The target was a DUF306 domain-containing protein from Myxococcia, and the sequence studied may represent a single domain of it.

Target sequence: MNQVTLEDTYWALLELNGKAITVSVNDKAPFLELSSKKASAFGFGGCNRFFGTYEATARSLSFGAMGATRMACPEGMGQEQELFTVLATTTRYEIHGSKLLLFADDEPLARFEARTKPE

Starting sequence of the 94-residue minibinder: QIRRKFRINEIVYEDEEGNHYYIDVDFDQGKVSIAYSAENISLVMELTEDVRELLEEYYRRLKELERNGGSDDEIRELMKELFRRLRELYKRQQ

The predicted pose of the binder on its target:
Amino acid sequence: MNQVTLEDTYWALLELNGKAITVSVNDKAPFLELSSKKASAFGFGGCNRFFGTYEATARSLSFGAMGATRMACPEGMGQEQELFTVLATTTRYEIHGSKLLLFADDEPLARFEARTKPE
Amino acid sequence: QIRRKFRINEIVYEDEEGNHYYIDVDFDQGKVSIAYSAENISLVMELTEDVRELLEEYYRRLKELERNGGSDDEIRELMKELFRRLRELYKRQQ
């Protein structure tokens, strides 16, 4: 099995701050992707799409300020804001198999899983 | 990968340079949200008749390019022009 890389992988969101996320069956699942082109991060927070910059080394990861659409959704706005806060406070990452873990120093913030991009 | 999605209520596009173009339309609330990474634009505007007509025009042109195998350069230029014109209409709403 090829090693999953931080860059150019579709990272489906699984957990924020120790809690499994919720996704309605009819909604798009939140995700994050870190493009090696222009060091651009982008994804979907559950209601709004977002973009920003990132810097990464073998262990460190930080995100610049995020831009996003500003739609209002009846559900998921709090979870989306929680994701944006997690990204803003991330200082490092770990990859274990197909899982991506984000941390603020030693504090775990989020867990993602590598998946095939939806059509 | 998802680089292009052109729908009546949602446009998602990433150009070959890594710039992101997002448009969401809420027909029930009469709002349009746009975001463009290259200029760090994020704004919400009213879905007025002028805005609706502009979106419909560019939606048709984007779909035609997609069907005819239009180049990324052609799509990028349409998207840049759409965003420029949307920003002009946004300014008039202010």
């Amino acid at each position: 099995m090829n090693q999953v890389t931080l860059e150019d992988t579709y990272w489906a969101l699984l957990e924020l701050n120790g809690k499994a996320i919720t996704v309605s069956v009819n909604d798009k699942a939140p995700f994050l992707e870190l493009s090696s082109k222009k060091a651009s991060a982008f994804g979907f927070g559950g209601c709004n799409r977002f973009f920003g910059t990132y810097e990464a080394t073998a262990r460190s990861l930080s995100f610049g300020a995020m831009g996003a659409t500003r739609m209002a959704c009846p559900e998921g706005m709090g979870q989306e804001q929680e994701l944006f806060t997690v990204l803003a406070t991330t200082t490092r990452y770990e990859i274990h198999g197909s899982k991506l873990l984000l941390f603020a120093d030693d504090e775990p913030l989020a867990r993602f899983e590598a998946r095939t991009k939806p059509e | 990968q998802i680089r292009r999605k052109f729908r009546i209520n949602e446009i998602v596009y990433e150009d070959e340079e890594g710039n992101h173009y997002y448009i969401d339309v809420d027909f029930d609330q009469g709002k349009v949200s746009i975001a463009y990474s290259a200029e760090n634009i994020s704004l919400v505007m009213e879905l007025t008749e002028d805005v609706r007509e502009l979106l419909e025009e560019y939606y048709r042109r984007l779909k035609e390019l997609e069907r005819n195998g239009g180049s990324d350069d052609e799509i990028r230029e349409l998207m840049k022009e759409l965003f420029r014109r949307l920003r002009e209409l946004y300014k008039r709403q202010q």

The site on the target comprised a stretch of β-sheet bearing F42, R49, F50 and F51, together with nearby loops, including the one running from A68 to A72. The binder faced it mainly with its own strands. All structures and binding outcomes described here came from computation, not experiment. Each variant was built on, and compared with, the best design so far, termed the working design.

## Variant 1: D24→Y

The binder's D24, on strand 3, hydrogen-bonded to target T69 and lay against M71. Once D24→Y was made, the binder was predicted to grip the target more loosely than the starting design did. Tyrosine kept the M71 contact but not the hydrogen bond, and its ring was perhaps too bulky for this position.

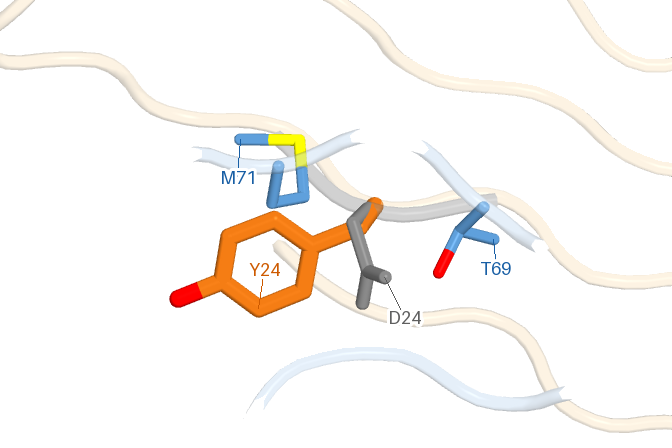
D24→Y beside target T69 and M71, with the old side chain in gray, the new one in orange and target residues in blue. The close-ups each come from a single predicted structure, whose polar contacts are dashed; the text counts only contacts that most of the models share.

## Variant 2: V44→E

On binder strand 5, V44 rested against target R70. V44→E seemed to diminish predicted affinity sharply. Glutamate still touched R70 but formed no salt bridge, suggesting that this position met the arginine's hydrocarbon stem, where a charge would be costly to bury.

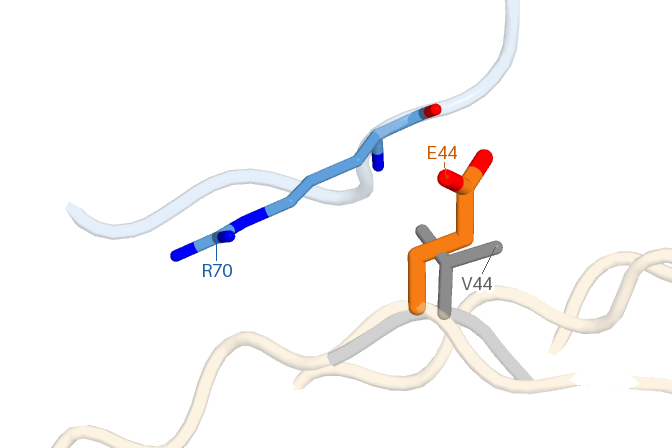
V44→E beside target R70.

## Variant 3: Y36→S

Y36, on binder strand 4, only grazed target F51. Within the binder, the Y36→S change increased computed affinity, and it was carried into the working design. Serine was equally marginal to F51, but the neighbouring binder residue A35 gained contact with target A68. Removing the ring may have let the strand settle closer.

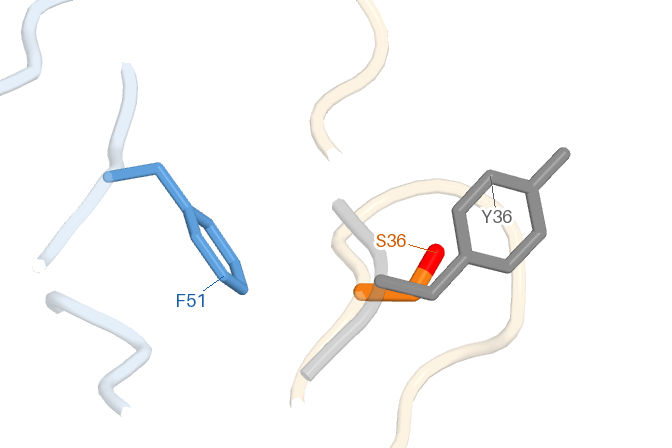
Y36→S beside target F51.

## Variant 4: E14→K

The binder's E14, on strand 2, brushed target S35, S40 and F42. With E14→K in place, the modelled grip was far looser than that of the working design. Lysine leaned on F42, while binder Y22 lost its hydrogen bond and packing with target F50, and binder A35 left target A68. A positive charge near the target's lysine-bearing loop may have displaced the binder.

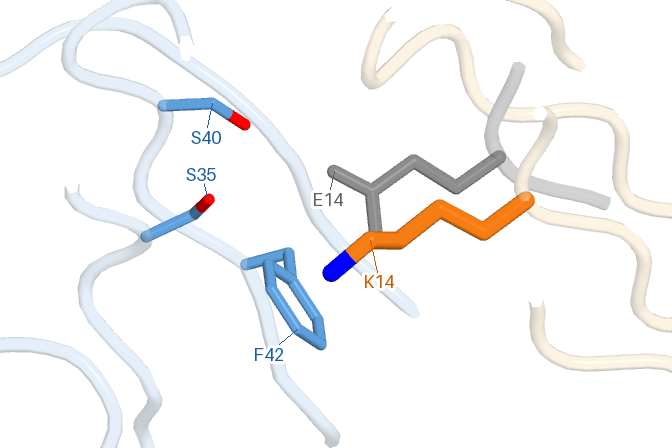
E14→K beside target S35, S40 and F42.

## Variant 5: Y22→L

Y22, on binder strand 3, lay against target R49, F50, F51 and T69 and hydrogen-bonded to the F50 backbone. Y22→L appeared to leave predicted affinity intact, and the working design was unchanged. Leucine gave up F50 but kept the other partners. Binder V12 also reached target F42, and binder E14 formed a salt bridge with target K38, gains that possibly offset the loss.

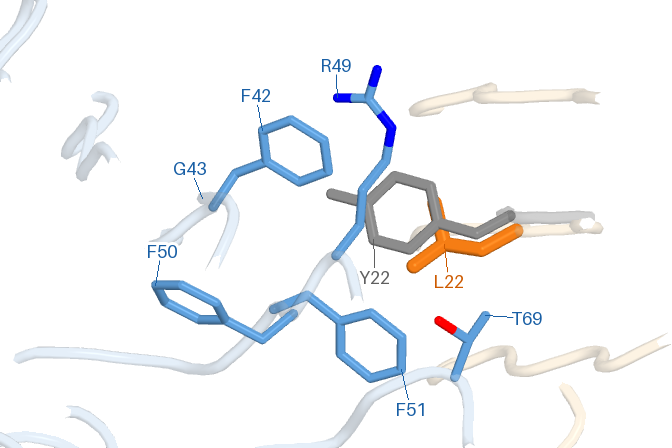
Y22→L among target F42, R49, F50, F51 and T69.

## Variant 6: S33→E

The binder's S33, on strand 4, hydrogen-bonded to the backbone of target R70 and touched M71. The S33→E change greatly decreased expected affinity. The variant could not be placed reliably on the target, so its contacts were unknown. A long, charged side chain probably could not fit where serine had approached the backbone so closely.

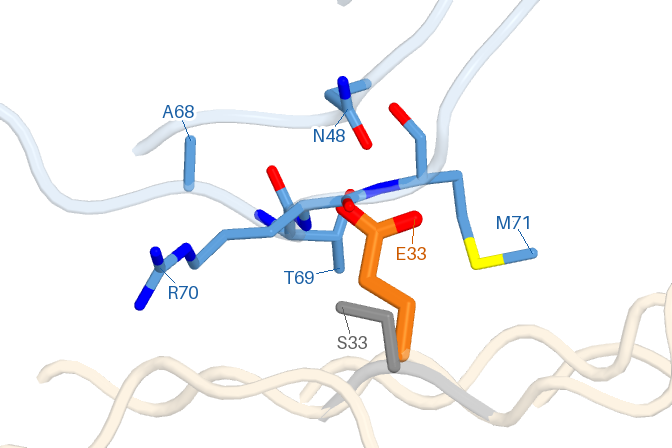
S33→E, laid onto the earlier design's pose, beside target A68, T69, R70 and M71.

## Variant 7: R3→M

In the working design, the binder's loop residue R3 formed a salt bridge with target E33, touched F42 and sat near the like-charged K117. After R3→M, the binder was predicted to hold the target about as tightly, and the swap was not retained. Methionine merely skimmed K117, while binder K5 and R7 gained salt bridges to target E119. The charge pairings at this edge thus appeared interchangeable.

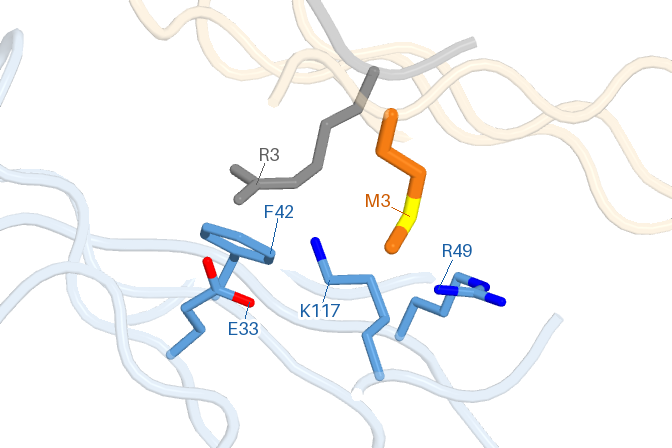
R3→M near target E33, F42, R49 and K117.

## Variant 8: E17→W

E17, in a binder loop, made only glancing contact with target K38. E17→W seemed to weaken computed affinity severely. Tryptophan engaged K38 no better, and both the hydrogen bond from binder Y22 to target F50 and the contact of binder A35 with target A68 disappeared. Losing an acid near the lysine may have mattered, but the local contacts did not explain so large an effect.

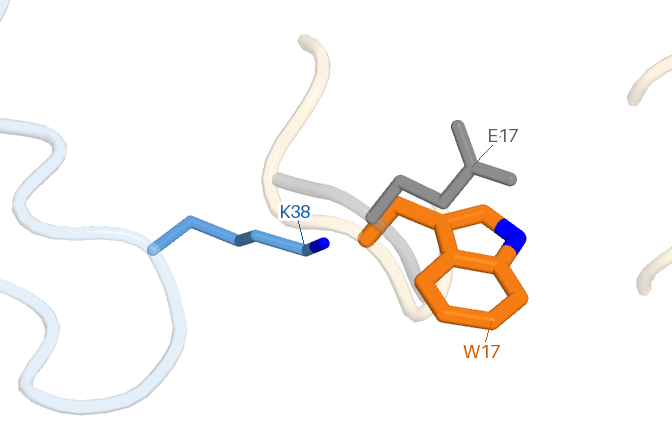
E17→W near target K38.

## Variant 9: Y22→S

This swap returned to the binder tyrosine that spanned target R49, F50, F51 and T69. The Y22→S change decreased predicted affinity markedly. No dependable bound arrangement emerged. Serine retained a hydroxyl, but was presumably too short to reach the F50 backbone or to cover the surface that leucine had still filled.

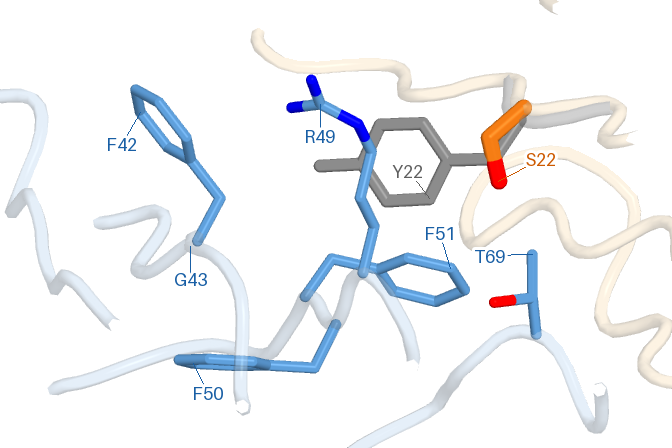
Y22→S, laid onto the earlier design's pose, among target R49, F50, F51 and T69.

## Variant 10: Y22→T

Threonine next replaced the same tyrosine, with its broad packing and its bond to the target F50 backbone. Once Y22→T was made, the expected grip was far looser than the working design's. The binder's position was again uncertain. An extra methyl group apparently did not supply the nonpolar bulk that serine had lacked.

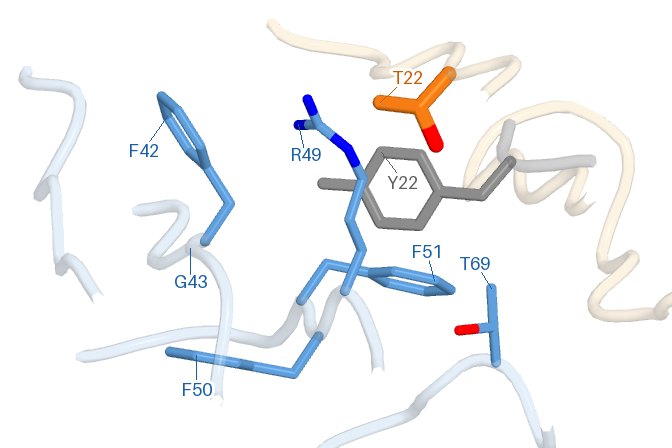
Y22→T among target R49, F50, F51 and T69.

## Variant 11: D24→F

By this stage the binder's D24 touched target M71 but no longer bonded to T69. D24→F appeared to diminish modelled affinity substantially. Phenylalanine reached target R49 and T69 as well as M71, yet binder Y22 lost its hydrogen bond and packing with target F50, and binder A35 parted from target A68. The ring probably won its contacts by pushing its neighbours out of place.

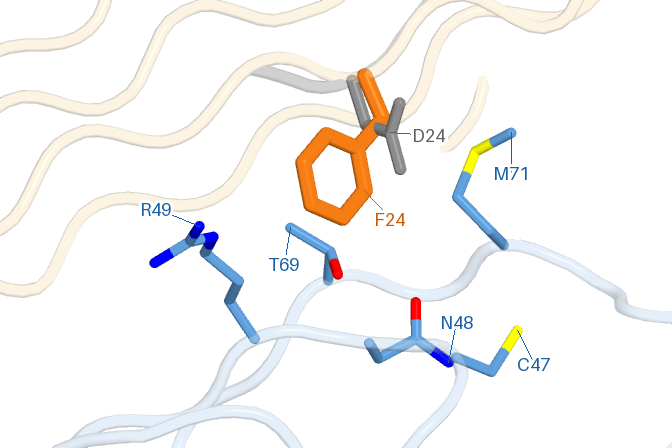
D24→F beside target R49, T69 and M71.

## Variant 12: V44→L

The binder's V44 now lay only at the fringe of target R70. The V44→L change increased predicted affinity and joined Y36→S in the working design. Leucine settled against R70, and binder K31 gained contact with target M71, although binder Y22 left target T69. A longer nonpolar side chain likely covered the arginine's stem better, without the burial cost of glutamate.

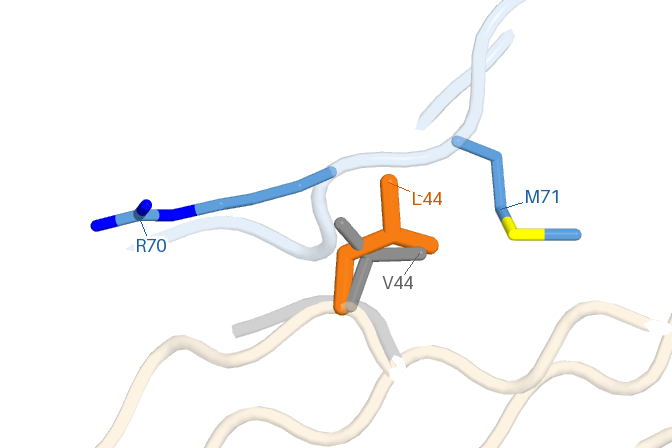
V44→L beside target R70 and M71.

## Variant 13: Y22→F

Binder Y22 still contacted target R49, F50 and F51 and bonded to the F50 backbone. With Y22→F, the binder was computed to grip more loosely than the working design. The ring kept its packing but lost the hydrogen bond, while new ones joined binder E14 to target S35 and the binder G18 backbone to target S40. The hydroxyl therefore seemed useful on a ring. Leucine had managed without it in an earlier background, perhaps because its different shape allowed a better adjustment.

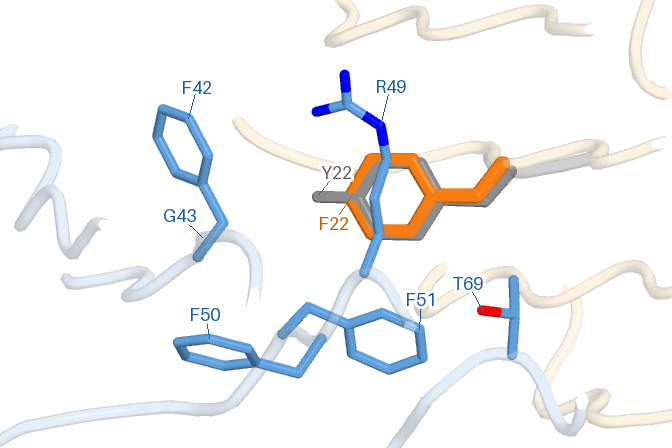
Y22→F among target F42, R49, F50, F51 and T69.

## Variant 14: D24→A

The binder's D24 continued to lie against target M71. D24→A seemed to preserve predicted affinity and was not carried forward. Alanine kept the contact with M71, though binder K31 lost its own. The carboxylate thus appeared dispensable, which pointed to bulk as the likelier problem with both aromatic swaps.

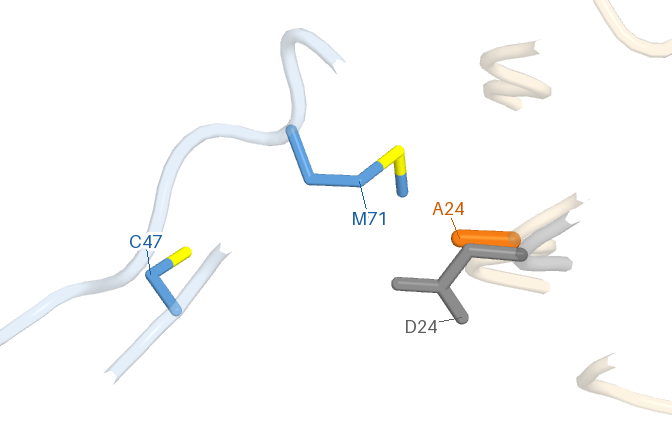
D24→A beside target C47 and M71.

## Variant 15: N9→D

N9, in a binder loop, had no persistent contact with the target. The N9→D change did not appreciably alter computed affinity, so the working design stood. Aspartate likewise found no partner, its charge presumably being too distant to matter.

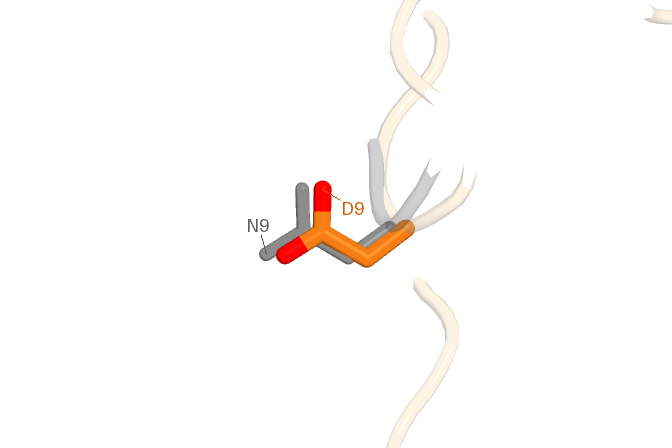
N9→D, with no target residue close enough to be drawn.

## Variant 16: D28→E

D28 was another binder loop residue without a lasting partner on the target. Once D28→E was made, the predicted grip was about as tight as before, and the swap was set aside. Glutamate also stayed clear of the target, as might be expected from a small extension with the same charge.

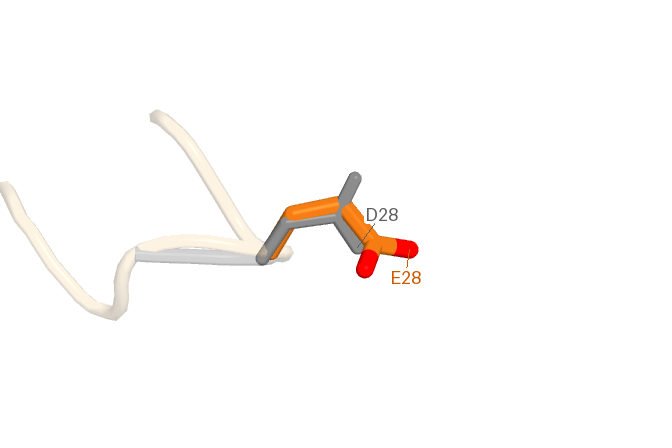
D28→E, with no target residue near enough to be shown.

## Variant 17: S37→H

The binder's S37, in the loop after strand 4, sat against target F51. S37→H appeared to reduce expected affinity steeply. Histidine still touched F51, but the hydrogen bond from binder Y22 to target F50 was lost. The larger imidazole may have held the binder away from the target's sheet.

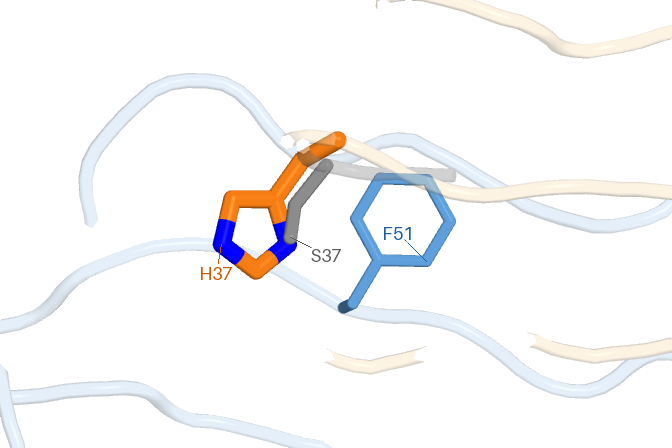
S37→H beside target F51.

## Variant 18: A35→L

A35, on binder strand 4, nestled among target F51, A68 and T69. The A35→L change greatly decreased modelled affinity. Leucine kept those partners and added target G67, but binder Y22 lost its packing with target F50 and F51, along with its hydrogen bond. In a space suited to a methyl group, leucine probably acted as a wedge.

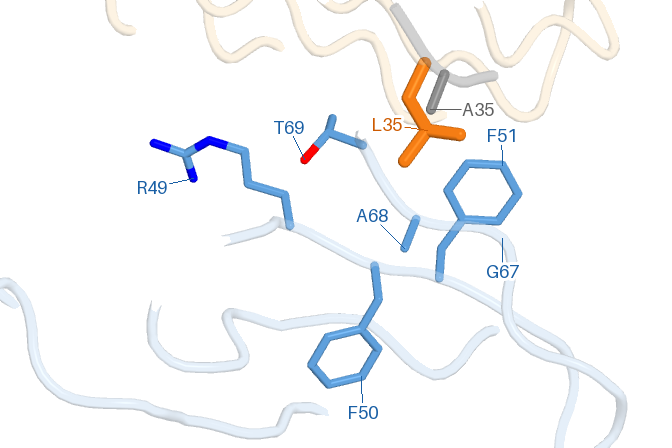
A35→L among target F50, F51, G67, A68 and T69.

## Variant 19: H20→I

The binder's H20, on strand 3, lay against target F42 and F51. After H20→I, the binder was predicted to grip more loosely than the working design. Isoleucine touched both rings, binder E14 bonded to target S35, and binder Y22 regained target T69. However, binder D24 and A35 lost target M71 and A68, respectively. A flat imidazole may have suited the phenylalanines better than a branched chain.

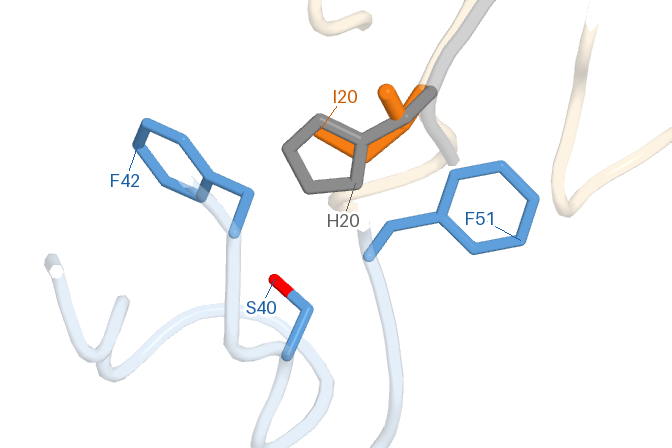
H20→I beside target S40, F42 and F51.

## The resulting design and the target's preferences

The best design overall carried Y36→S + V44→L. Its interface was modelled with confidence, and its predicted binding was far better than that of the starting design.

Final sequence: QIRRKFRINEIVYEDEEGNHYYIDVDFDQGKVSIASSAENISLLMELTEDVRELLEEYYRRLKELERNGGSDDEIRELMKELFRRLRELYKRQQ

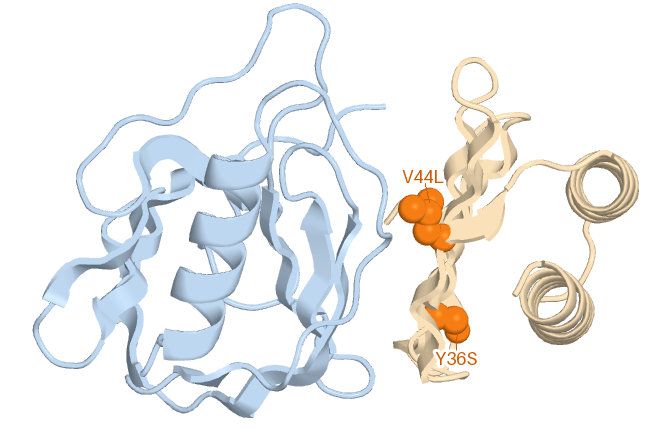
The final complex, with the target in pale blue, the binder in pale orange and the side chains that differ from the start as orange spheres.

The predictions favored an interface centred on binder position 22, with a large, mostly nonpolar side chain covering target R49 and F51. Tyrosine also bonded to the target F50 backbone; leucine was tolerated, phenylalanine did less well, and small polar residues fared badly. Nearby, histidine was preferred to isoleucine at binder position 20, against target F42 and F51.

Around this centre, the models favored small binder side chains: serine at 33 for the target R70 backbone, alanine at 35, serine at 36 and 37, and aspartate or alanine at 24. Beside target R70, binder position 44 did best with nonpolar leucine and poorly with glutamate. The salt bridge from binder E10 to target R49 and the hydrogen bonds from binder S42 to target A68 and R70 persisted, but neither position was tested.

The predictions argued against extra bulk at binder positions 24, 33, 35 and 37, and against exchanging the glutamates at 14 and 17 for lysine and tryptophan, respectively. The swaps tried at loop positions 3, 9 and 28 made little difference. Above all, the predictions did not favor new local contacts won at the expense of the close fit between binder Y22 and the target's sheet.